A tryptophan in a loop of the target, an SCP domain-containing protein, is the landmark of this site: side chains from two strands of a 68-residue minibinder gather around it. All structures and binding outcomes here are computed predictions, not measurements.

Target: MTMKYFLYLAAATGFLPVWIIQAKPTPVPYVPYNTLLTELATVQEEIVTVHNTLRRGVVPSASNMLKMDWSEEAAQNARMLSKQCELRESNSIKRRITNTFCGENMHLTTYPISWSSVIKIWYNESKYFKYGEQISTDDGLTIEHYTQIVWATSYLIGCGISSCPKRLATQFLYICHYCHD

Starting binder: MIFNKKEKRIIKKFKREAKEEGFVVTKVERHKKPNSNKDFLVTYLKIFFKDKNGNKYKLLIFYDAIKL

Structure prediction before any mutation:
């Protein structure tokens, strides 16, 4: 048994007594950033497999759910966008591959975690709502990440990640594009 | 079809962005459908558009849902 000490981001003052700062351990393990690069075939397989597993397991009789395949064209777009290091929704008209346009999921962390973990974070946002609850706000759809993952006619996926140096911590920007038709 | 204020904002933004990229919007439909899990009733715009060569495209913009 160990106590894990975690310096709060607000503690940029340079020193806090260690016994005062206690945070819950993260529920997911950190991984080396270089194991997350979507140029790696094993990463592409992980991303596709996790999506298809989640799509199959949610509704036993979802007969019209298409199996997703990797799109290198969508992945190149996602990689280029991730390198901009901005958590800002891209223009839908610019999320283009040959023959179609794509939806977008983004996730920003201060620690690198597996693609499986990020995709499950997106998927699990659906778990916190009660019957009849309205989900949208003026700013968007609060289950948009889940909606992208489980949309039946999406059949192509491409993802990218970047390491984004910031003044207080390095950030990691994960982007997936989901293309239909 | 009559669109509400939020939908009009989405359509106006898309039309502007599409024009800058050489596309013309030809049709917009509102759809309200259960997702494949049947756990949310999702509302989206289906936007139809074409390029200068007459090639036709479509995309979806999700903007609302209700928990089923």
């Amino acid at each position: 048994m160990t106590m894990k000490y975690f310096l709060y981001l607000a503690a940029a003052t340079g020193f806090l007594p260690v016994w005062i700062i206690q945070a819950k351990p993260t529920p997911v393990p950190y991984v080396p950033y270089n194991t997350l690069l979507t140029e790696l075939a094993t990463v592409q397989e992980e991303i596709v497999t996790v999506h298809n597993t989640l799509r199959r397991g949610v509704v036993p009789s979802a007969s019209n759910m298409l199996k997703m395949d990797w799109s290198e064209e969508a992945a190149q777009n996602a990689r280029m966008l991730s390198k901009q290091c901005e958590l800002r929704e891209s223009n839908s008209i610019k999320r283009r591959i040959t023959n179609t346009f794509c939806g977008e999921n983004m996730h920003l962390t201060t620690y690198p975690i597996s693609w499986s973990s990020v995709i499950k974070i997106w998927y699990n946002e659906s778990k916190y709502f009660k019957y009849g609850e309205q989900i949208s706000t003026d700013d968007g759809l609060t289950i948009e990440h889940y909606t992208q993952i489980v949309w039946a006619t999406s059949y192509l996926i491409g993802c990218g990640i970047s390491s984004c140096p910031k003044r207080l911590a390095t950030q990691f920007l994960y982007i997936c594009h989901y293309c239909h038709d | 079809m009559i669109f509400n204020k939020k939908e009009k904002r989405i359509i106006k933004k898309f039309k502007r962005e599409a024009k800058e990229e050489g596309f013309v919007v030809t049709k917009v439909e509102r759809h309200k459908k259960p997702n494949s899990n049947k756990d949310f009733l999702v509302t989206y715009l289906k936007i139809f558009f074409k390029d200068k060569n007459g090639n036709k495209y479509k995309l979806l913009i999700f903007y609302d849902a209700i928990k089923l």

Each round makes a change to the baseline, the best binder so far.

Problem: Gain, loss or no change from K58->G?

Solution: A predicted loss. In the binder's third strand, K58 forms a salt bridge with target D181, whereas glycine only grazes target F101. Two hydrogen bonds elsewhere also disappear, so glycine's flexibility may unsettle the strand.

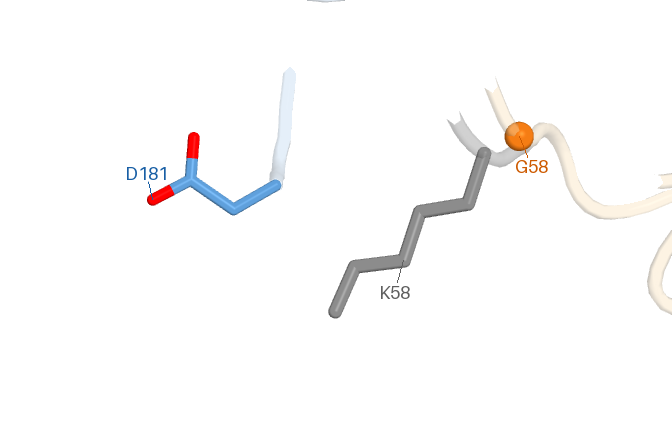
K58->G beside target D181, with the old side chain gray, the new one orange and target residues blue. Only one of the repeated predictions is pictured each time, with dashes for its possible hydrogen bonds; the text follows the consensus of the predictions, so the two can differ.

Problem: In what direction, if any, would I66->N move binding to the target?

Solution: Downward, by prediction. This third-strand isoleucine rests against target G132 and Q134. Polar asparagine may fit there less well, but the variant cannot be placed reliably, so its contacts are unknown.

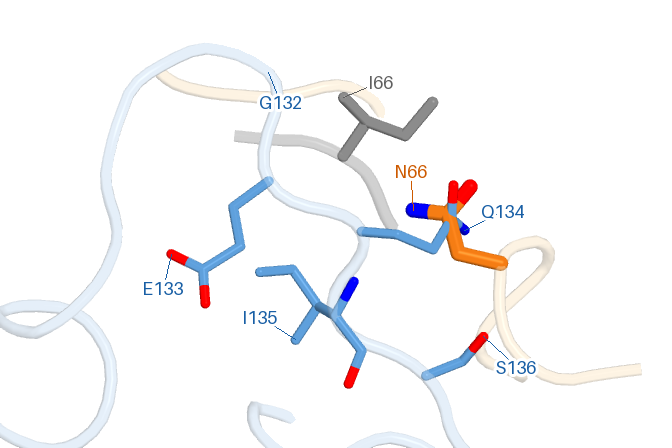
I66->N, overlaid on the baseline's pose, with target G132 through S136.

Problem: Does E21->I improve, impair or maintain binding?

Solution: It likely impairs it, with a large predicted drop. From the binder's helix, E21 lies against target I93 and K94 and pairs with the lysine's charge. Isoleucine's placement is uncertain, but a branched, nonpolar side chain may be a poor neighbour for that lysine.

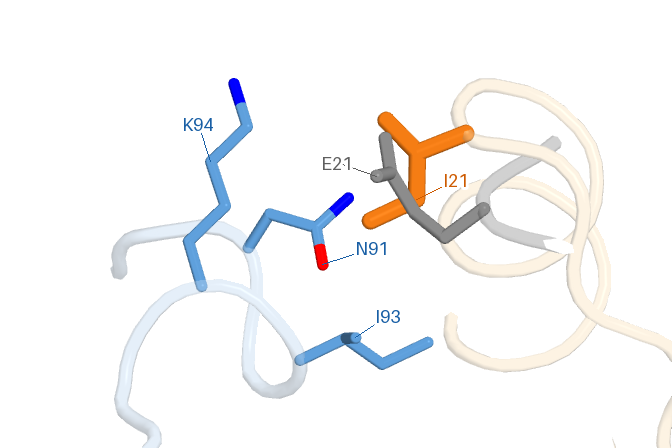
E21->I with target N91, I93 and K94.

Problem: Does the S36->L variant show enhanced affinity over the baseline?

Solution: Yes, predicted affinity is greatly enhanced. Serine in this binder loop offers only a hydrogen bond to the backbone of target V150. Leucine bonds to V150 through its own backbone and nestles among target R55, L66, V150 and A152, probably covering nonpolar surface that serine cannot reach. Binder N35 also gains contacts. The baseline now includes L36.

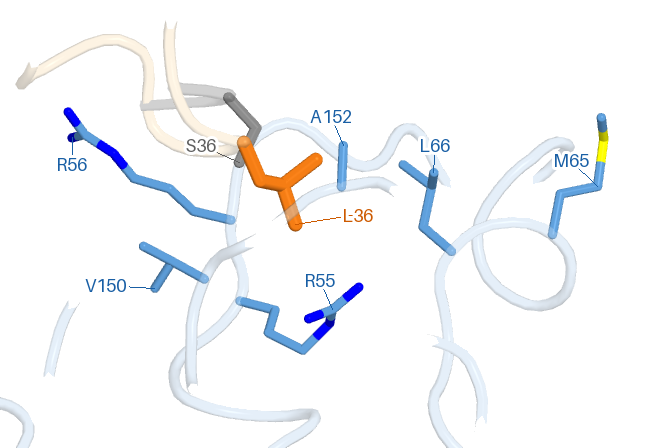
S36->L among target R55, L66, V150 and A152.

Problem: Gain, loss or no change from L36->Q?

Solution: A large computed loss. Glutamine keeps the backbone bond to target V150 and touches target M65 and A152, but gives up leucine's packing against R55, L66 and V150. The patch seems to need hydrophobic character as well as reach.

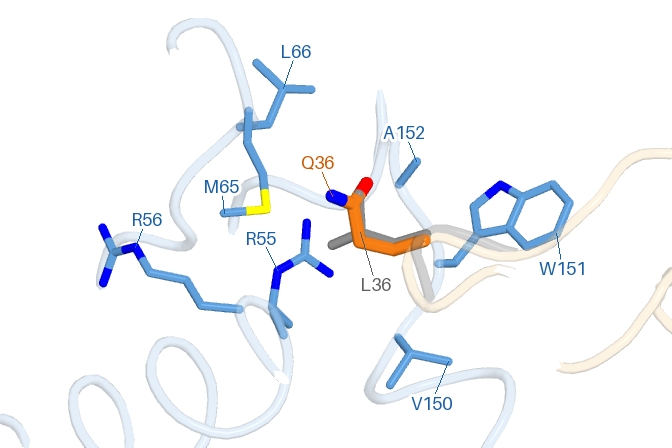
L36->Q among target R55, M65, L66, V150 and A152.

Problem: Which way, if at all, would N35->P move binding?

Solution: Sharply downward in the prediction. Binder N35, in the same loop, leans on target V150 and W151, the landmark tryptophan. Proline retains only V150, and its rigid ring may also constrain the loop.

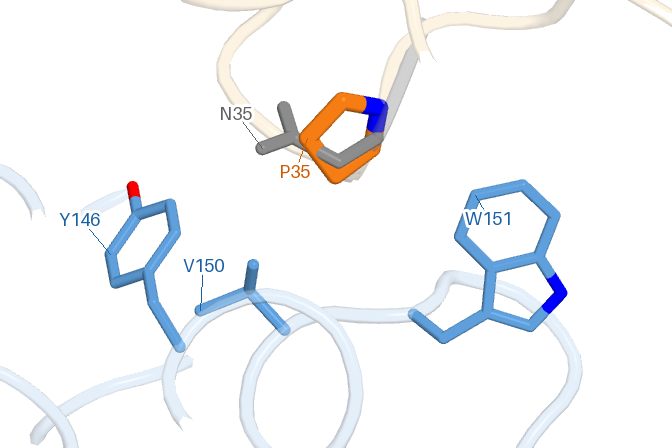
N35->P with target Y146, V150 and W151.

Problem: Would you expect D39->M to improve, impair or maintain binding?

Solution: It is expected to impair it severely. Binder loop residue D39 both touches and hydrogen-bonds to target Y146, while methionine merely brushes target S126 and Y146. A short polar partner apparently suits the tyrosine, and a new bond to it from binder N35 does not compensate.

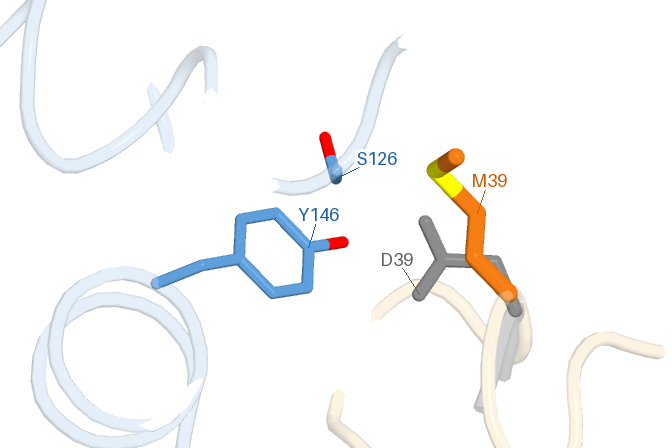
D39->M with target S126 and Y146.

Problem: Does Y44->K give higher affinity than the baseline?

Solution: No, modelled affinity is much diminished. Both side chains reach target W151 from the binder's second strand, so the contacts alone do not explain this. An aromatic ring may cover tryptophan better than a flexible, charged chain does.

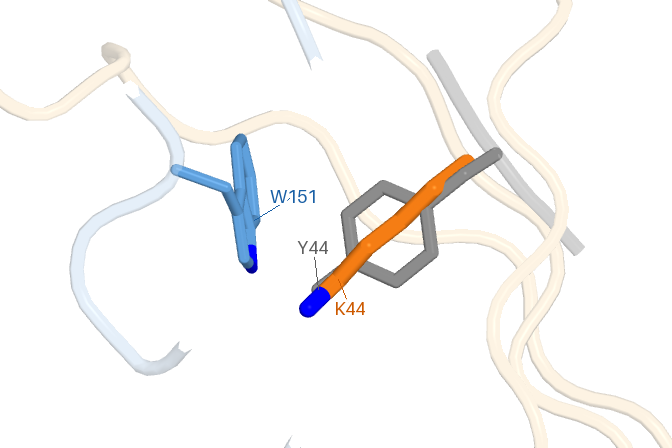
Y44->K beside target W151.

Problem: Is E17->T a gain, a loss or neither?

Solution: A predicted loss. Glutamate in the binder's helix lies against target N91, and threonine meets target I93 instead. Losing N91 may matter, as may threonine's weaker preference for helices.

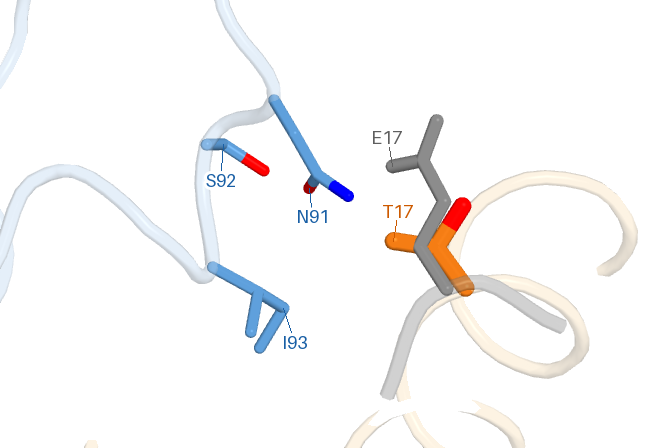
E17->T with target N91, S92 and I93.

Problem: In what direction, if any, would I61->K shift binding?

Solution: Upward, as computed. This third-strand isoleucine has no consistent target contact. Lysine hydrogen-bonds to target S92, although binder L59 loses touch with that serine and the positive target R95 sits close by. A long polar side chain seems worth those costs, and K61 is carried forward.

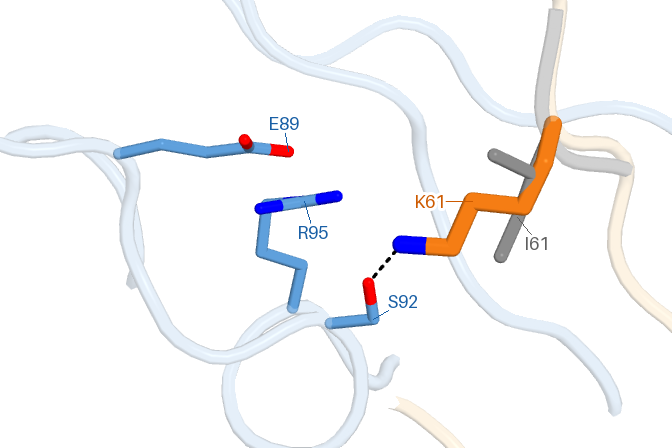
I61->K with target E89, S92 and R95.

Problem: Does K13->N improve, impair or maintain binding?

Solution: It likely maintains it, as the prediction is about the same. Neither residue at this helix position steadily engages the target, which probably explains the tolerance. The baseline keeps K13.

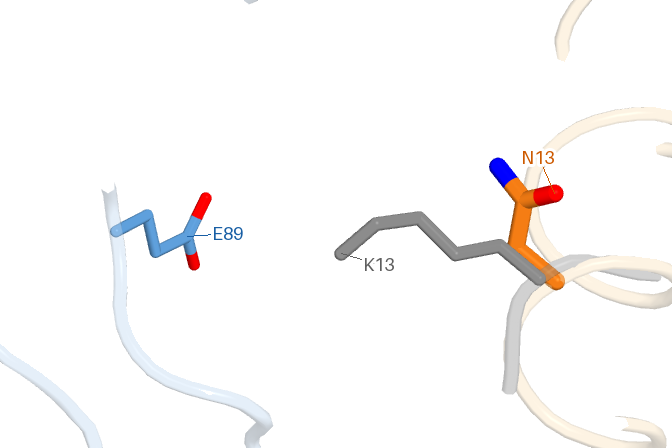
K13->N with target E89.

Problem: Does the A65->T variant show enhanced affinity?

Solution: No, predicted affinity falls steeply. Third-strand A65 packs against target I135, pairs backbones with it and also bonds to target Q134. Of these, threonine preserves only the backbone pairing, while contacts elsewhere rearrange. Its branched side chain may be too bulky where the chains run so close.

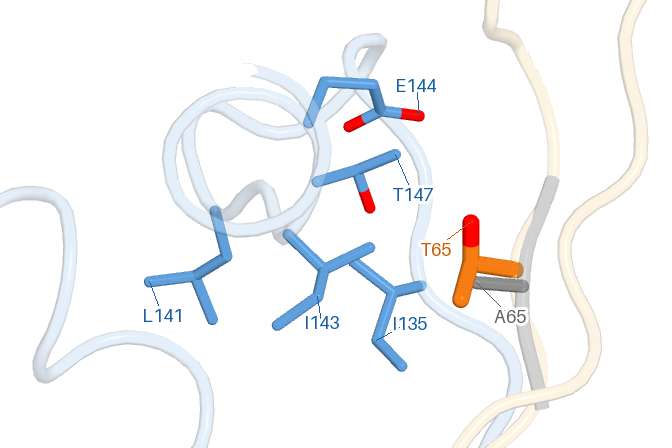
A65->T with target I135, L141, I143 and T147.

Problem: Gain, loss or no change from F14->E?

Solution: A predicted gain. This helix position trades phenylalanine's packing against target I93 for a hydrogen bond to target S92. Binder K58 gains a backbone bond with target N99, and binder F23 and Y57 add packing, though binder Y57 and K61 each lose a hydrogen bond. The benefit may come from the new polar contact or from this wider adjustment. E14 joins the baseline.

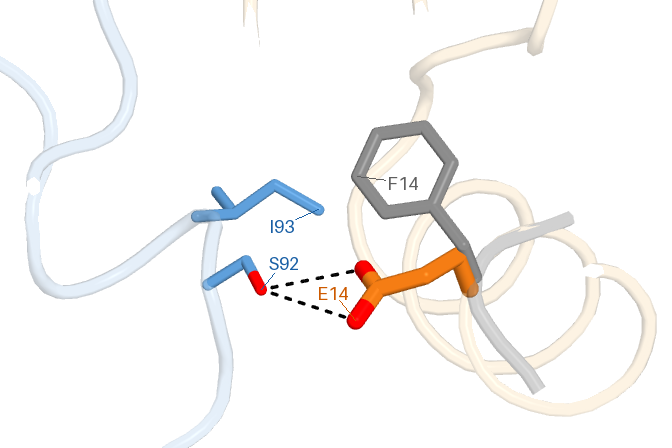
F14->E with target S92 and I93.

Problem: Which way, if at all, would L59->Q move binding?

Solution: Neither way; predicted binding stays roughly put. Third-strand L59 touches target S92 and F101. Glutamine still meets F101 and hydrogen-bonds to target S92 and R95, plausibly an even trade of packing for polar bonds. The baseline retains L59.

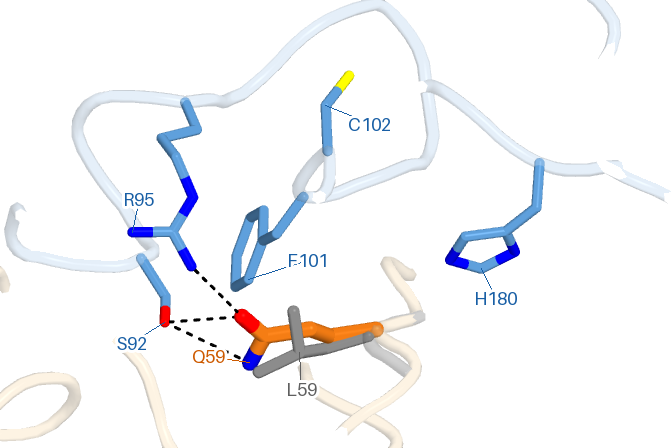
L59->Q with target S92, R95 and F101.

Problem: Would E21->Q improve, impair or maintain binding?

Solution: It is expected to roughly maintain it. Glutamine loses the salt bridge to target K94 but stays against target I93. Set beside the isoleucine round, this suggests that length and polarity matter more here than charge. E21 stays.

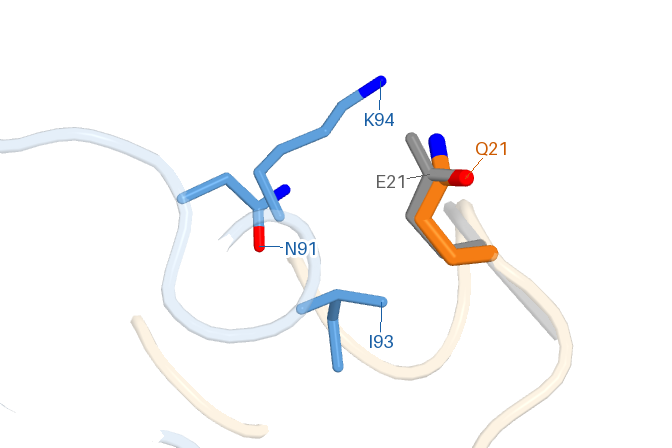
E21->Q with target N91, I93 and K94.

Problem: Does D64->P enhance affinity over the baseline?

Solution: No, computed affinity is greatly diminished. Third-strand D64 hydrogen-bonds to target Q134 and S136, while proline makes only glancing contact with target Q134 and I135. Its ring cannot supply those bonds and may distort the strand.

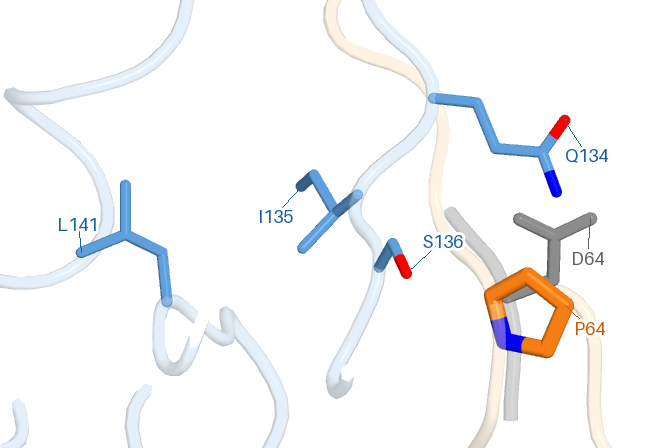
D64->P with target Q134, I135 and S136.

The best design overall carries F14->E + S36->L + I61->K. It ranks far above the start, and its interface is confidently predicted.

Final binder: MIFNKKEKRIIKKEKREAKEEGFVVTKVERHKKPNLNKDFLVTYLKIFFKDKNGNKYKLLKFYDAIKL

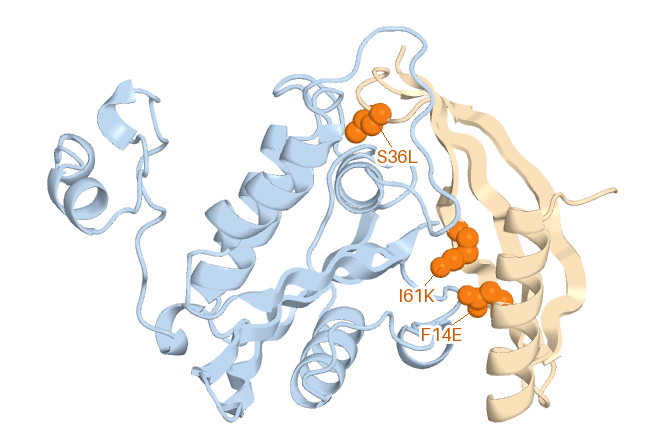
The final complex, with the target pale blue, the binder pale orange and side chains that differ from the start as orange spheres.

Around target W151, the predictions favor a hydrophobic binder L36 against target R55, L66 and A152, supported by binder N35 and aromatic Y44 on the tryptophan itself. Binder V42, L60 and F62 also contact it, although none is varied. Along target G132 through S136, they favor a binder strand with hydrogen-bonding D64, small A65 and nonpolar I66.

Elsewhere the predictions favor polar binder residues: D39 for target Y146, E14 for target S92, E17 beside target N91, glutamate or glutamine at 21, and lysines at 58 and 61, the latter pairing with target E89 in the final complex. Binder positions 13 and 59 tolerate the polar replacements tried. The changes to avoid, by prediction, are proline at 35 or 64, glycine at 58, threonine at 17 or 65, nonpolar replacements at 21 or 39, and polar or charged replacements for the packing side chains at 36, 44 and 66.